# An antibody against the loops and helices of a DUF3303 protein

A proline sits in a loop just past a helix on our target, a DUF3303 family protein from unclassified Methanomassiliicoccales. An antibody Fv covers it, along with another loop and parts of two helices.

Target: MTYCMVTHSWKSEQYKLVARKVIEALQNLPKGTAIISSHVDARLNSAWCVYETGNPDELVSYLVKSVPEMTSQAIPVIQFFPPCADLYKMIHVMSQ

Starting Fv: VH: EVQLVESGGGLVKPGGSLKLSCAASGFTFDDYNMSWVRQTPEKRLEWVAMISNDGDLKYYPDSVKGRFTISRDNAKNTLYLQMSSLRSEDTAMYYCARSHGQNSFGYWGQGTLVTVSS VL: DIQMTQSPASQSASLGESVTITCLASQTINDHLAWYQQKPGKSPQLLIYAAKYLMDGVPSRFSGSGSGTKFSFKISSLQAEDFVSYYCQQGYSDLPTFGGGTKLEIK

The predicted pose of the binder on its target:
């Protein structure tokens, strides 16, 4: 399992279509993959998403095929702050 | 089940005008950017116009800028290309195309032939 | 404008062989490169986008690779229906451009 940041970009006029396809794609993520955080720029043409996955290449291929309007690149990352990944897991459990 | 059907091609004299239409079905038309792409008798492919999904942004290469106007009617699911000041080098098969991503063309119609000749 | 130089213009090959077609961009286009197939009398059909991703239904014998300025399209184990024309196209700019095409002919 690794954390990876997937950076996304798309044409801003297509943001509604991209959003609909992304919402559907996130509901059908490959097994063993979870979204950790997602940040979208205020102009609605770029996003930075952190995933936990055992297969980053499979994840990127899935996202690119699910949302062809979106350019995507993955970089392995380490969470610097907050310094503990267990805090996010606890927050997720407490919100269910 | 995406279908794109072009019409309005024909024979026209140099300097003339012609309006092409493309009827779209099988998808939510106003979600997608649309383009016209032509193929010359020499089999070269040339993109000639692109329009954003809402119609606000239009792009043209220098070869047709000022002579061609792309437009769309989202209520009628129809794409248009108004061509004016036609030249012999505009002779081509004109295709309607739907964007797929990264300005690629995922679906194409069958084309309509435009011949510009004396 | 971004110029696309596609080579070769034509290529002869036999059934079951592999062929590679190359496109060079006049400047970086990152991975914004598409490959099209065109059968005689038909419109072009998108096979590959973003340099390497196959459209649904495209056989796995087709592949694409490359980034920046140099891109390759490969057909492994050529079938009879593959002896048609192929085009590359950059979509990095809002002024897309195509390569000159490659006609693949059976030996």
């Amino acid at each position: 399992m690794t954390y990876c940041m997937v950076t996304h970009s798309w044409k801003s006029e297509q943001y509604k279509l991209v959003a609909r396809k992304v919402i559907e794609a996130l509901q059908n993520l490959p097994k063993g993959t979870a979204i950790i955080s997602s940040h979208v720029d205020a102009r609605l043409n770029s996003a930075w998403c952190v995933y936990e996955t055992g297969n980053p290449d499979e994840l990127v291929s899935y996202l690119v095929k699910s949302v062809p309007e979106m350019t995507s690149q993955a970089i392995p990352v380490i969470q610097f702050f907050p310094p503990c990944a267990d805090l996010y897991k606890m927050i997720h459990v407490m919100s269910q | 089940e995406v279908q794109l059907v072009e019409s309005g091609g024909g024979l026209v004299k140099p300097g003339g005008s012609l309006k092409l239409s493309c009827a779209a079905s099988g998808f939510t038309f106003d979600d997608y950017n649309m383009s016209w792409v032509r193929q010359t008798p020499e089999k070269r492919l040339e993109w000639v116009a692109m329009i954003s999904n809402d119609g606000d942004l239009k792009y043209y290469p220098d070869s047709v800028k000022g002579r061609f106007t792309i437009s769309r009617d989202n209520a009628k699911n129809t794409l248009y290309l108004q061509m004016s000041s036609l030249r012999s080098e505009d002779t081509a098969m004109y295709y309607c195309a739907r964007s797929h991503g990264q300005n690629s063309f995922g679906y194409w119609g069958q084309g309509t032939l435009v011949t510009v000749s004396s | 404008d971004i110029q696309m130089t596609q080579s070769p213009a034509s290529q002869s090959a036999s059934l079951g062989e592999s062929v590679t077609i190359t496109c060079l961009a006049s400047q970086t286009i990152n991975d914004h490169l598409a490959w099209y197939q065109q059968k005689p009398g038909k419109s072009p059909q998108l096979l590959i986008y973003a340099a390497k991703y196959l459209m649904d239904g495209v056989p796995s014998r087709f592949s694409g690779s490359g980034s920046g300025t140099k891109f390759s399209f490969k057909i492994s184990s050529l079938q009879a229906e593959d002896f048609v024309s192929y085009y590359c196209q950059q979509g990095y700019s809002d002024l897309p451009t195509f390569g000159g095409g490659t006609k693949l002919e059976i030996k």

Numbering is sequential along each chain. Binder residues are labelled VH or VL, and all others are the target's. Every structure and binding outcome here is computed, with no experiment behind it. Each mutant is compared with the baseline, the best design so far.

## Around Thr71 and Val64

Q: Is VH Gln102 to Arg likely to make the binder stickier?

A: No, likely unchanged. This CDR-H3 glutamine hydrogen-bonds to Thr71, whereas arginine simply rests against it, and VH Ser52 loses its contact with Glu13. The longer side chain may roughly offset those losses.

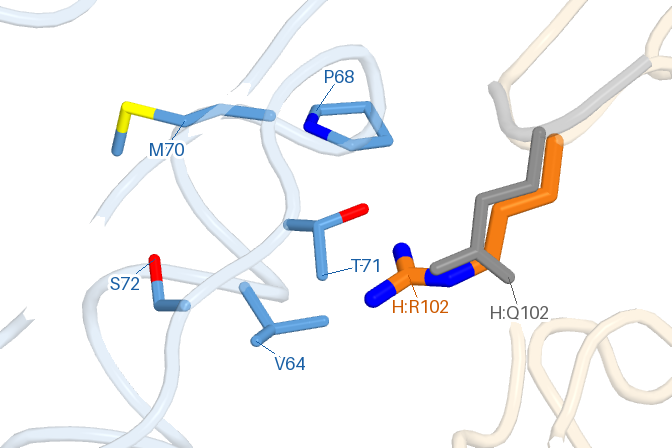
VH Gln102 to Arg near Pro68, Met70 and Thr71, with the old side chain gray, the new one orange and target residues blue. Here and below, any dashes link polar atoms that lie close in one sampled model; the text follows the consensus of the predictions, so the two can differ.

Q: How does the VL Asp31 to Asn mutant compare with the baseline?

A: It is predicted to bind far more weakly. This CDR-L1 aspartate has no stable target contact, and the mutant has no reliable docked position, so the contacts leave the result unexplained.

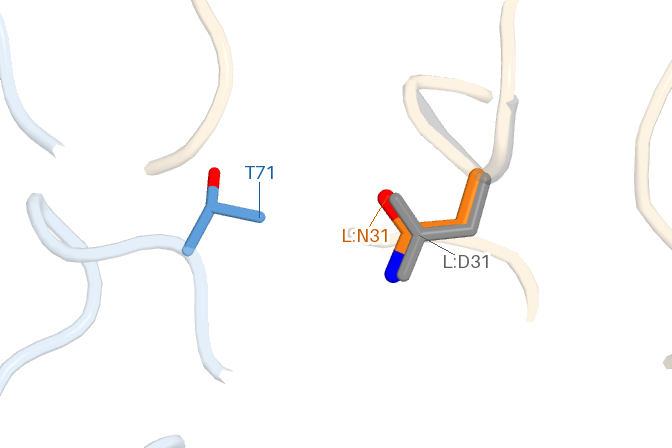
VL Asp31 to Asn near Thr71, overlaid on the baseline pose.

Q: Would VL Tyr49 to Asp bind less well?

A: Yes, much less well, by prediction. The framework tyrosine lies against Val64 and Pro68 and hydrogen-bonds to the Val64 backbone. The mutant cannot be placed with confidence, plausibly because a short, charged group suits this nonpolar patch poorly.

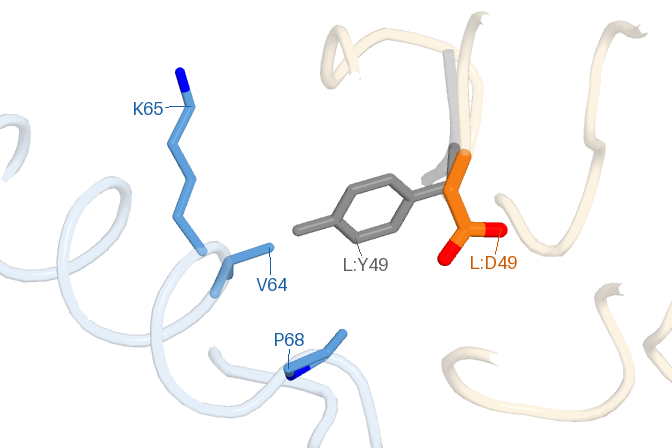
VL Tyr49 to Asp beside Val64, Lys65 and Pro68.

## The Glu13 loop and Leu17 helix

Q: What's the predicted outcome of VH Asn53 to Arg?

A: A large reduction. In CDR-H2, asparagine hydrogen-bonds to the Glu13 backbone, while the mutant's pose is uncertain. Arginine may be too long to keep that close approach.

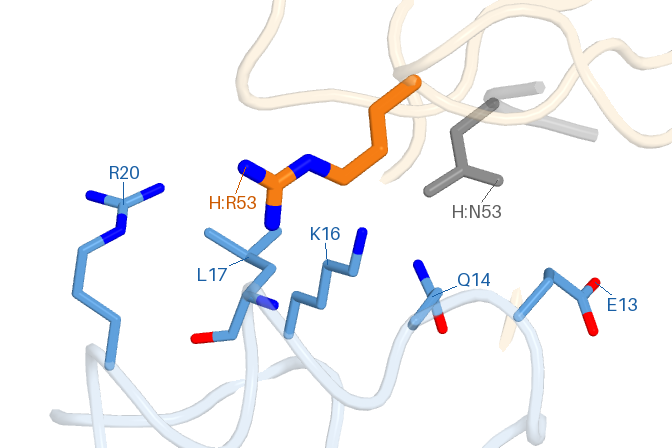
VH Asn53 to Arg near Glu13, Lys16 and Arg20.

Q: Is VH Tyr32 to Val likely to make the binder stickier?

A: No, likely far less sticky. The CDR-H1 tyrosine leans on Leu17, and no dependable pose emerges without it. Valine is hydrophobic but probably lacks the reach.

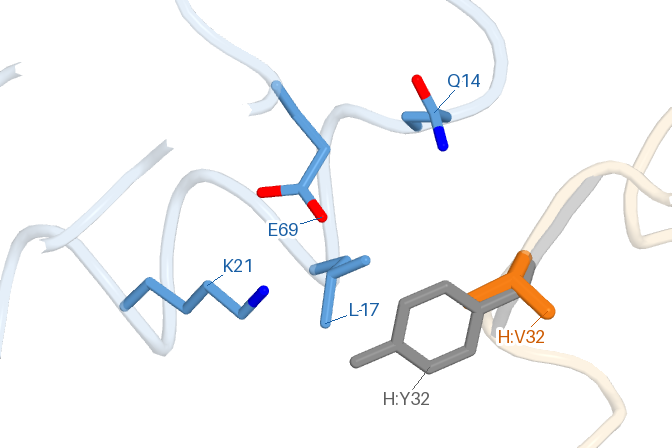
VH Tyr32 to Val near Leu17 and Lys21, overlaid on the baseline pose.

Q: How does a mutant combining VH Tyr32 to Phe, VH Asn33 to Thr, VH Ser52 to Pro and VL Asp94 to Pro compare?

A: It is expected to bind far more weakly, with no trustworthy pose. In the baseline, VH Tyr32 meets Leu17, VH Asn33 hydrogen-bonds to Glu13 and touches Gln14, VH Ser52 meets Glu13, and VL Asp94 forms a salt bridge with Lys11. No single mutation can be blamed.

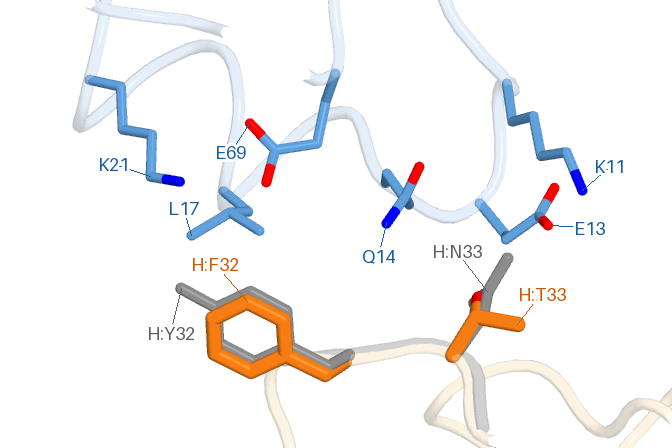
VH Tyr32 to Phe and VH Asn33 to Thr near Glu13, Gln14 and Leu17, overlaid on the baseline pose.

## The edges at Lys65 and Arg20

Q: Would VL Leu54 to Tyr bind less well?

A: Yes, much less well in the prediction, which leaves its placement unresolved. This CDR-L2 leucine only grazes Lys65, too little contact to explain the drop.

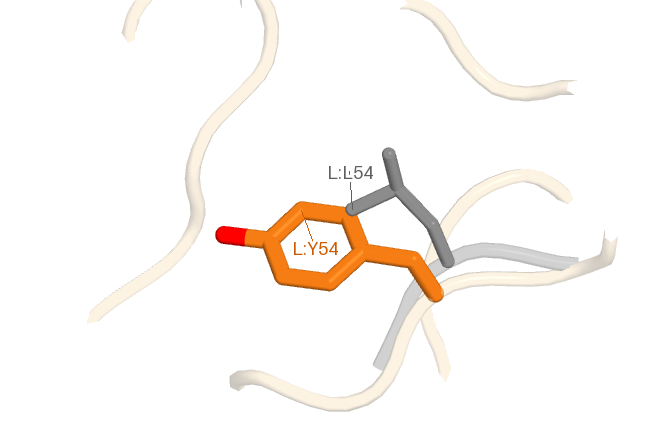
VL Leu54 to Tyr, with no target residue close enough to draw.

Q: What's the computed outcome of VH Asp31 to Phe?

A: A steep reduction. The CDR-H1 aspartate touches Leu17 and forms a salt bridge with Arg20, whereas the mutant finds no convincing pose. A ring might suit leucine, but it cannot supply the negative charge that seems to matter here.

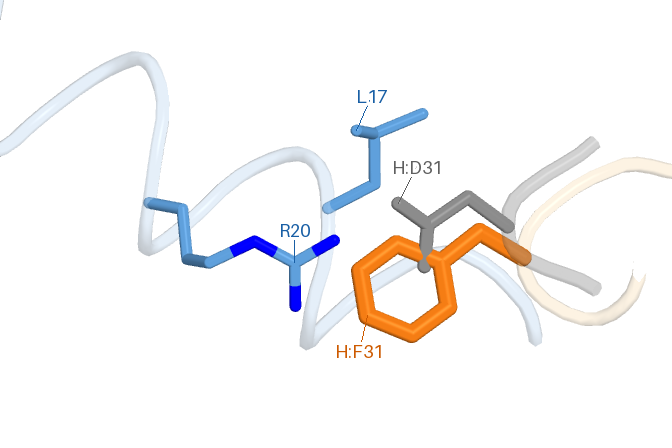
VH Asp31 to Phe beside Leu17 and Arg20, overlaid on the baseline pose.

## Between Pro68 and Leu17

Q: Is VH Gly101 to Arg likely to make the binder stickier?

A: No, likely far less sticky. This CDR-H3 glycine brushes Pro68 and Glu69. Arginine could in principle pair with the glutamate, yet no reliable complex appears, perhaps for lack of room.

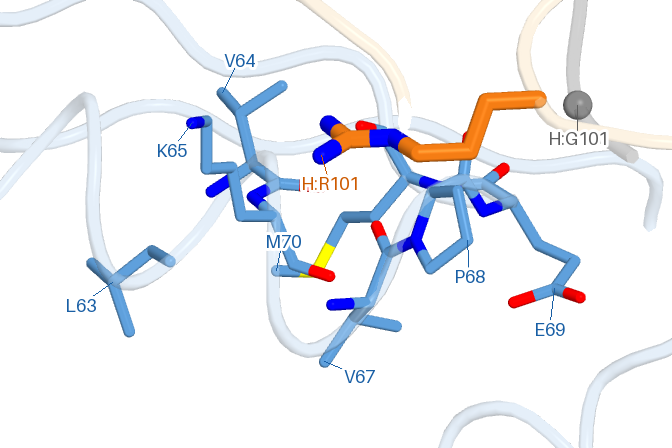
VH Gly101 to Arg near Val64, Pro68 and Glu69, overlaid on the baseline pose.

Q: How does the VH Gly101 to Leu mutant compare?

A: It is predicted to bind far more weakly, again without a settled pose. Since charged and nonpolar replacements both fare badly beside Pro68, glycine's small size or backbone freedom is probably what counts.

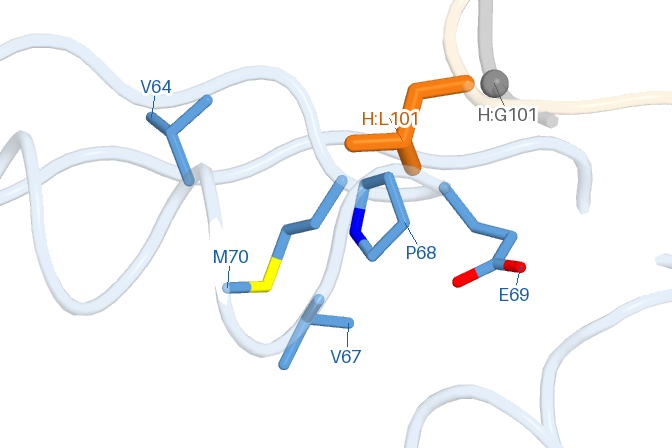
VH Gly101 to Leu near Pro68, Glu69 and Met70, overlaid on the baseline pose.

Q: Would VH Tyr32 to Trp bind less well?

A: Yes, much less well as modelled, and its docking is uncertain. Tryptophan keeps an aromatic ring but adds bulk. Together with valine, it suggests that the spot beside Leu17 calls for something close to tyrosine's shape.

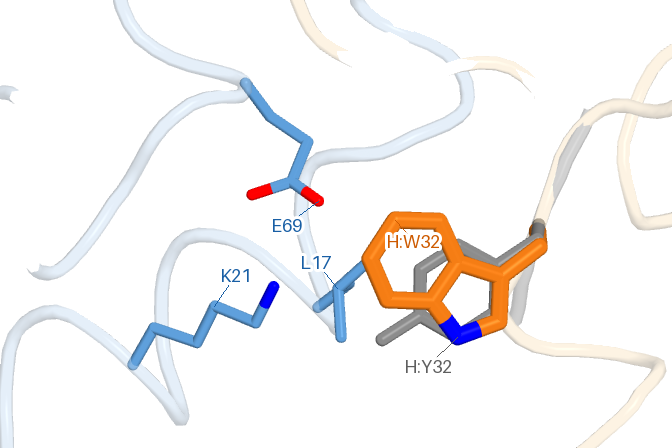
VH Tyr32 to Trp near Leu17, Lys21 and Glu69, overlaid on the baseline pose.

Q: What's the predicted outcome of VH Asp31 to Ser, VH Gly101 to Gln, VL Tyr49 to Asp and VL Leu54 to Ile together?

A: A large reduction, with no credible pose. The set removes the charge facing Arg20, adds bulk beside Pro68, takes the ring off Val64 and alters a marginal Lys65 contact. VL Tyr49 to Asp is damaging alone, so this says little about the others.

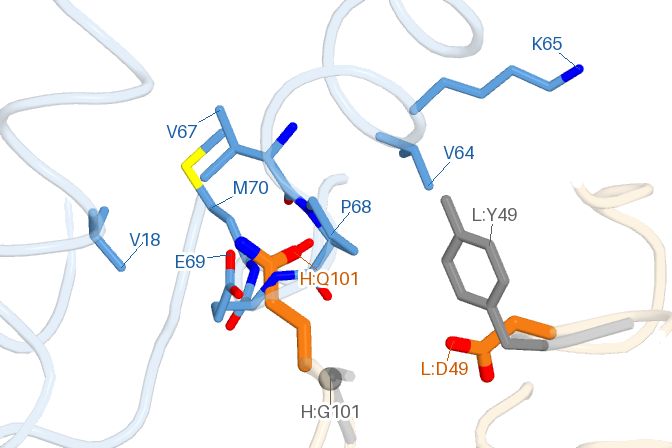
VL Tyr49 to Asp and VH Gly101 to Gln near Val64, Pro68 and Glu69, overlaid on the baseline pose.

## From Thr71 back to Val64

Q: Is VH Gln102 to Tyr likely to make the binder stickier?

A: No, likely unchanged. Tyrosine trades the Thr71 hydrogen bond for packing against that residue and bonds to the Ser72 backbone. Elsewhere, VL Asp94 loses its salt bridge to Lys11, so gains and losses may cancel.

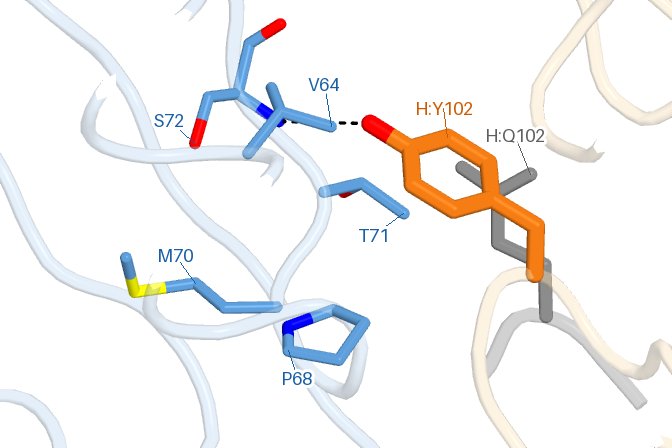
VH Gln102 to Tyr near Met70, Thr71 and Ser72.

Q: How does the VL Tyr49 to Phe mutant compare?

A: It is predicted to bind more tightly and becomes the baseline. Phenylalanine gives up the hydrogen bond to the Val64 backbone but stays against Val64 and Pro68. The ring seems to do the work, and the hydroxyl's bond may not repay the cost of shedding water.

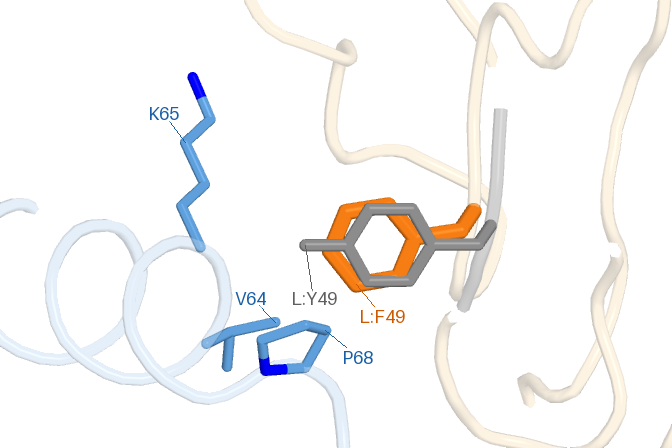
VL Tyr49 to Phe beside Val64, Lys65 and Pro68.

## The Lys11 and Pro68 loops

Q: Would a mutant with VH Asn33 to Gln, VH Gln102 to Arg, VL Ser93 to Thr and VL Pro96 to Leu bind less well?

A: No, it is expected to bind better, and all four mutations carry forward. VH Gln33 hydrogen-bonds to Lys11, where asparagine bonded to Glu13. VH Arg102 replaces the Thr71 hydrogen bond with packing and bonds to the Met70 backbone. Neither CDR-L3 position holds a steady target contact before or after. The credit belongs to the set, especially as the arginine alone made no clear difference earlier.

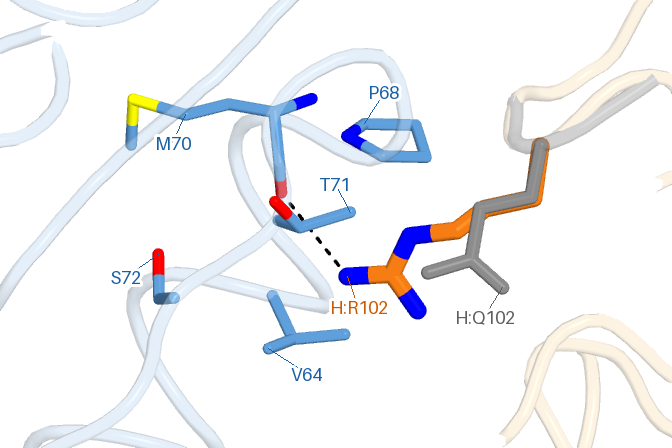
VH Gln102 to Arg near Pro68, Met70 and Thr71.

Q: What's the computed outcome of VH Ser99 to Asp?

A: An improvement, making this the new baseline. The CDR-H3 serine only skims Gln14, while aspartate hydrogen-bonds to it, probably helped by its longer reach. VH Arg102 shifts its backbone bond from Met70 to Pro68, and VH Asn53 lets go of the Glu13 backbone.

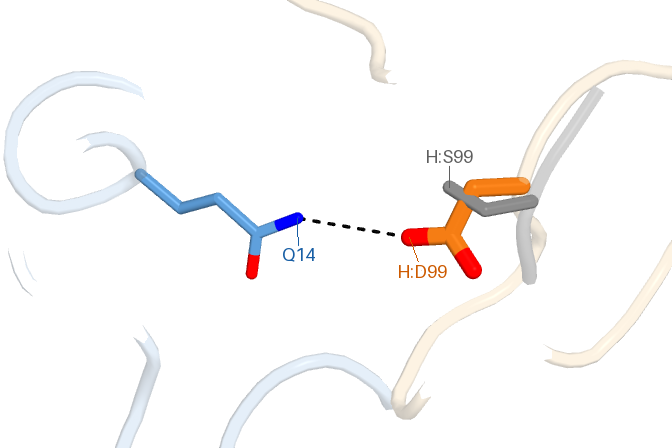
VH Ser99 to Asp beside Gln14.

## Across both helices

Q: Are VH Asp31 to Pro, VH Tyr32 to Val, VH Leu57 to Gln and VL Phe49 to Ile together likely to make the binder stickier?

A: No, likely far less sticky. VH Pro31 lacks the Arg20 salt bridge and only grazes Leu17, while VH Val32 no longer holds Leu17. VH Gln57 loses a faint Glu13 contact, VL Ile49 merely brushes Val64 and Pro68, and VH Arg102 swings from the Pro68 backbone to that of Met70. The damage may be shared, though VH Tyr32 to Val was costly alone.

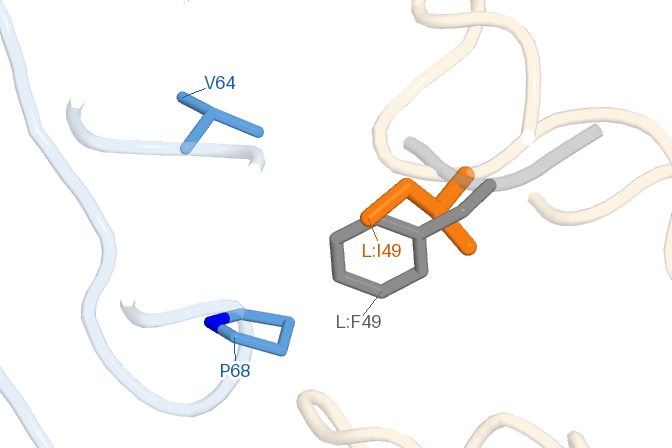
VL Phe49 to Ile beside Val64 and Pro68.

Q: How does a mutant combining VH Ser52 to Leu, VH His100 to Tyr, VL Ala50 to Tyr and VL Tyr53 to Trp compare?

A: It is predicted to bind far more weakly. VH Leu52 meets Glu13 more fully, and VH Tyr100 keeps histidine's contact with Pro68. VL Tyr50 brushes Met70 and Thr71 instead of Val64. VL Trp53 keeps Ser61 and Val64 but swaps Lys65 for Val60, and VH Arg102 loses its Pro68 backbone bond. Crowding is possible, but these contacts do not readily explain so large a drop.

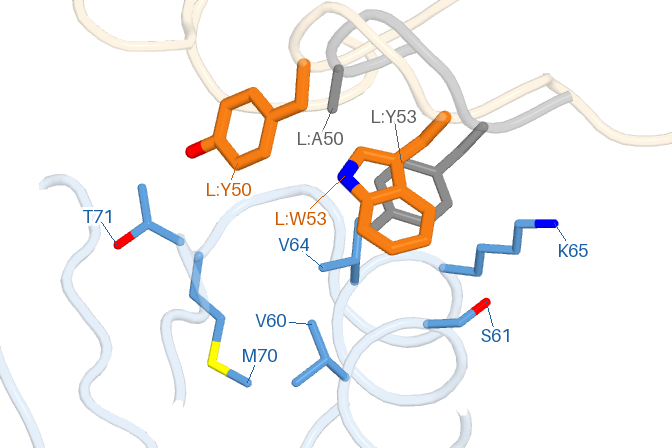
VL Tyr53 to Trp and VL Ala50 to Tyr near Val60, Ser61, Val64 and Thr71.

## The whole interface

The best design carries VH Asn33 to Gln, VH Ser99 to Asp, VH Gln102 to Arg, VL Tyr49 to Phe, VL Ser93 to Thr and VL Pro96 to Leu. It is predicted to bind far better than the start, with a confidently modelled interface.

Final Fv: VH: EVQLVESGGGLVKPGGSLKLSCAASGFTFDDYQMSWVRQTPEKRLEWVAMISNDGDLKYYPDSVKGRFTISRDNAKNTLYLQMSSLRSEDTAMYYCARDHGRNSFGYWGQGTLVTVSS VL: DIQMTQSPASQSASLGESVTITCLASQTINDHLAWYQQKPGKSPQLLIFAAKYLMDGVPSRFSGSGSGTKFSFKISSLQAEDFVSYYCQQGYTDLLTFGGGTKLEIK

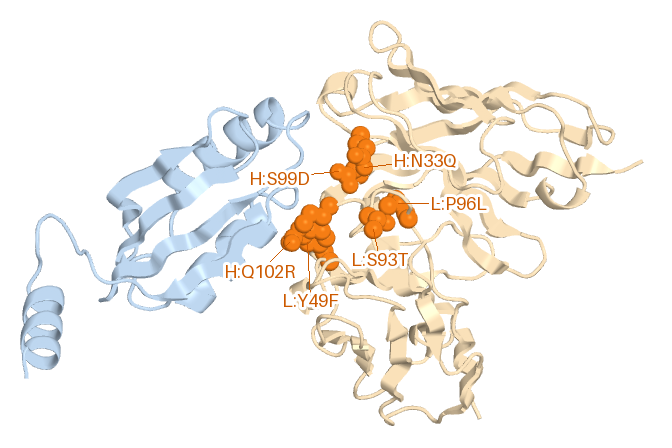
The final complex, with the target pale blue, the binder pale orange and side chains that differ from the start as orange spheres.

The predictions favor well-fitted rings on this target's nonpolar spots: VL Phe49 over Val64 and Pro68, and VH Tyr32 against Leu17. VH His100 also covers Pro68, and VL Tyr53 lies along Ser61, Val64 and Lys65.

Around these, they favor polar partners: VH Asp31 for Arg20, VH Asp99 for Gln14, and VH Gln33, VH Asn103 and VL Asp94 for Lys11. VH position 102, beside Thr71, is forgiving, with Gln, Arg and Tyr faring alike as single options.

They argue against aspartate at VL 49, valine or tryptophan at VH 32, a large side chain at VH 101, arginine at VH 53, and losing the charge at VH 31. They also favor keeping VL Asp31 and VL Leu54, although neither makes a firm target contact.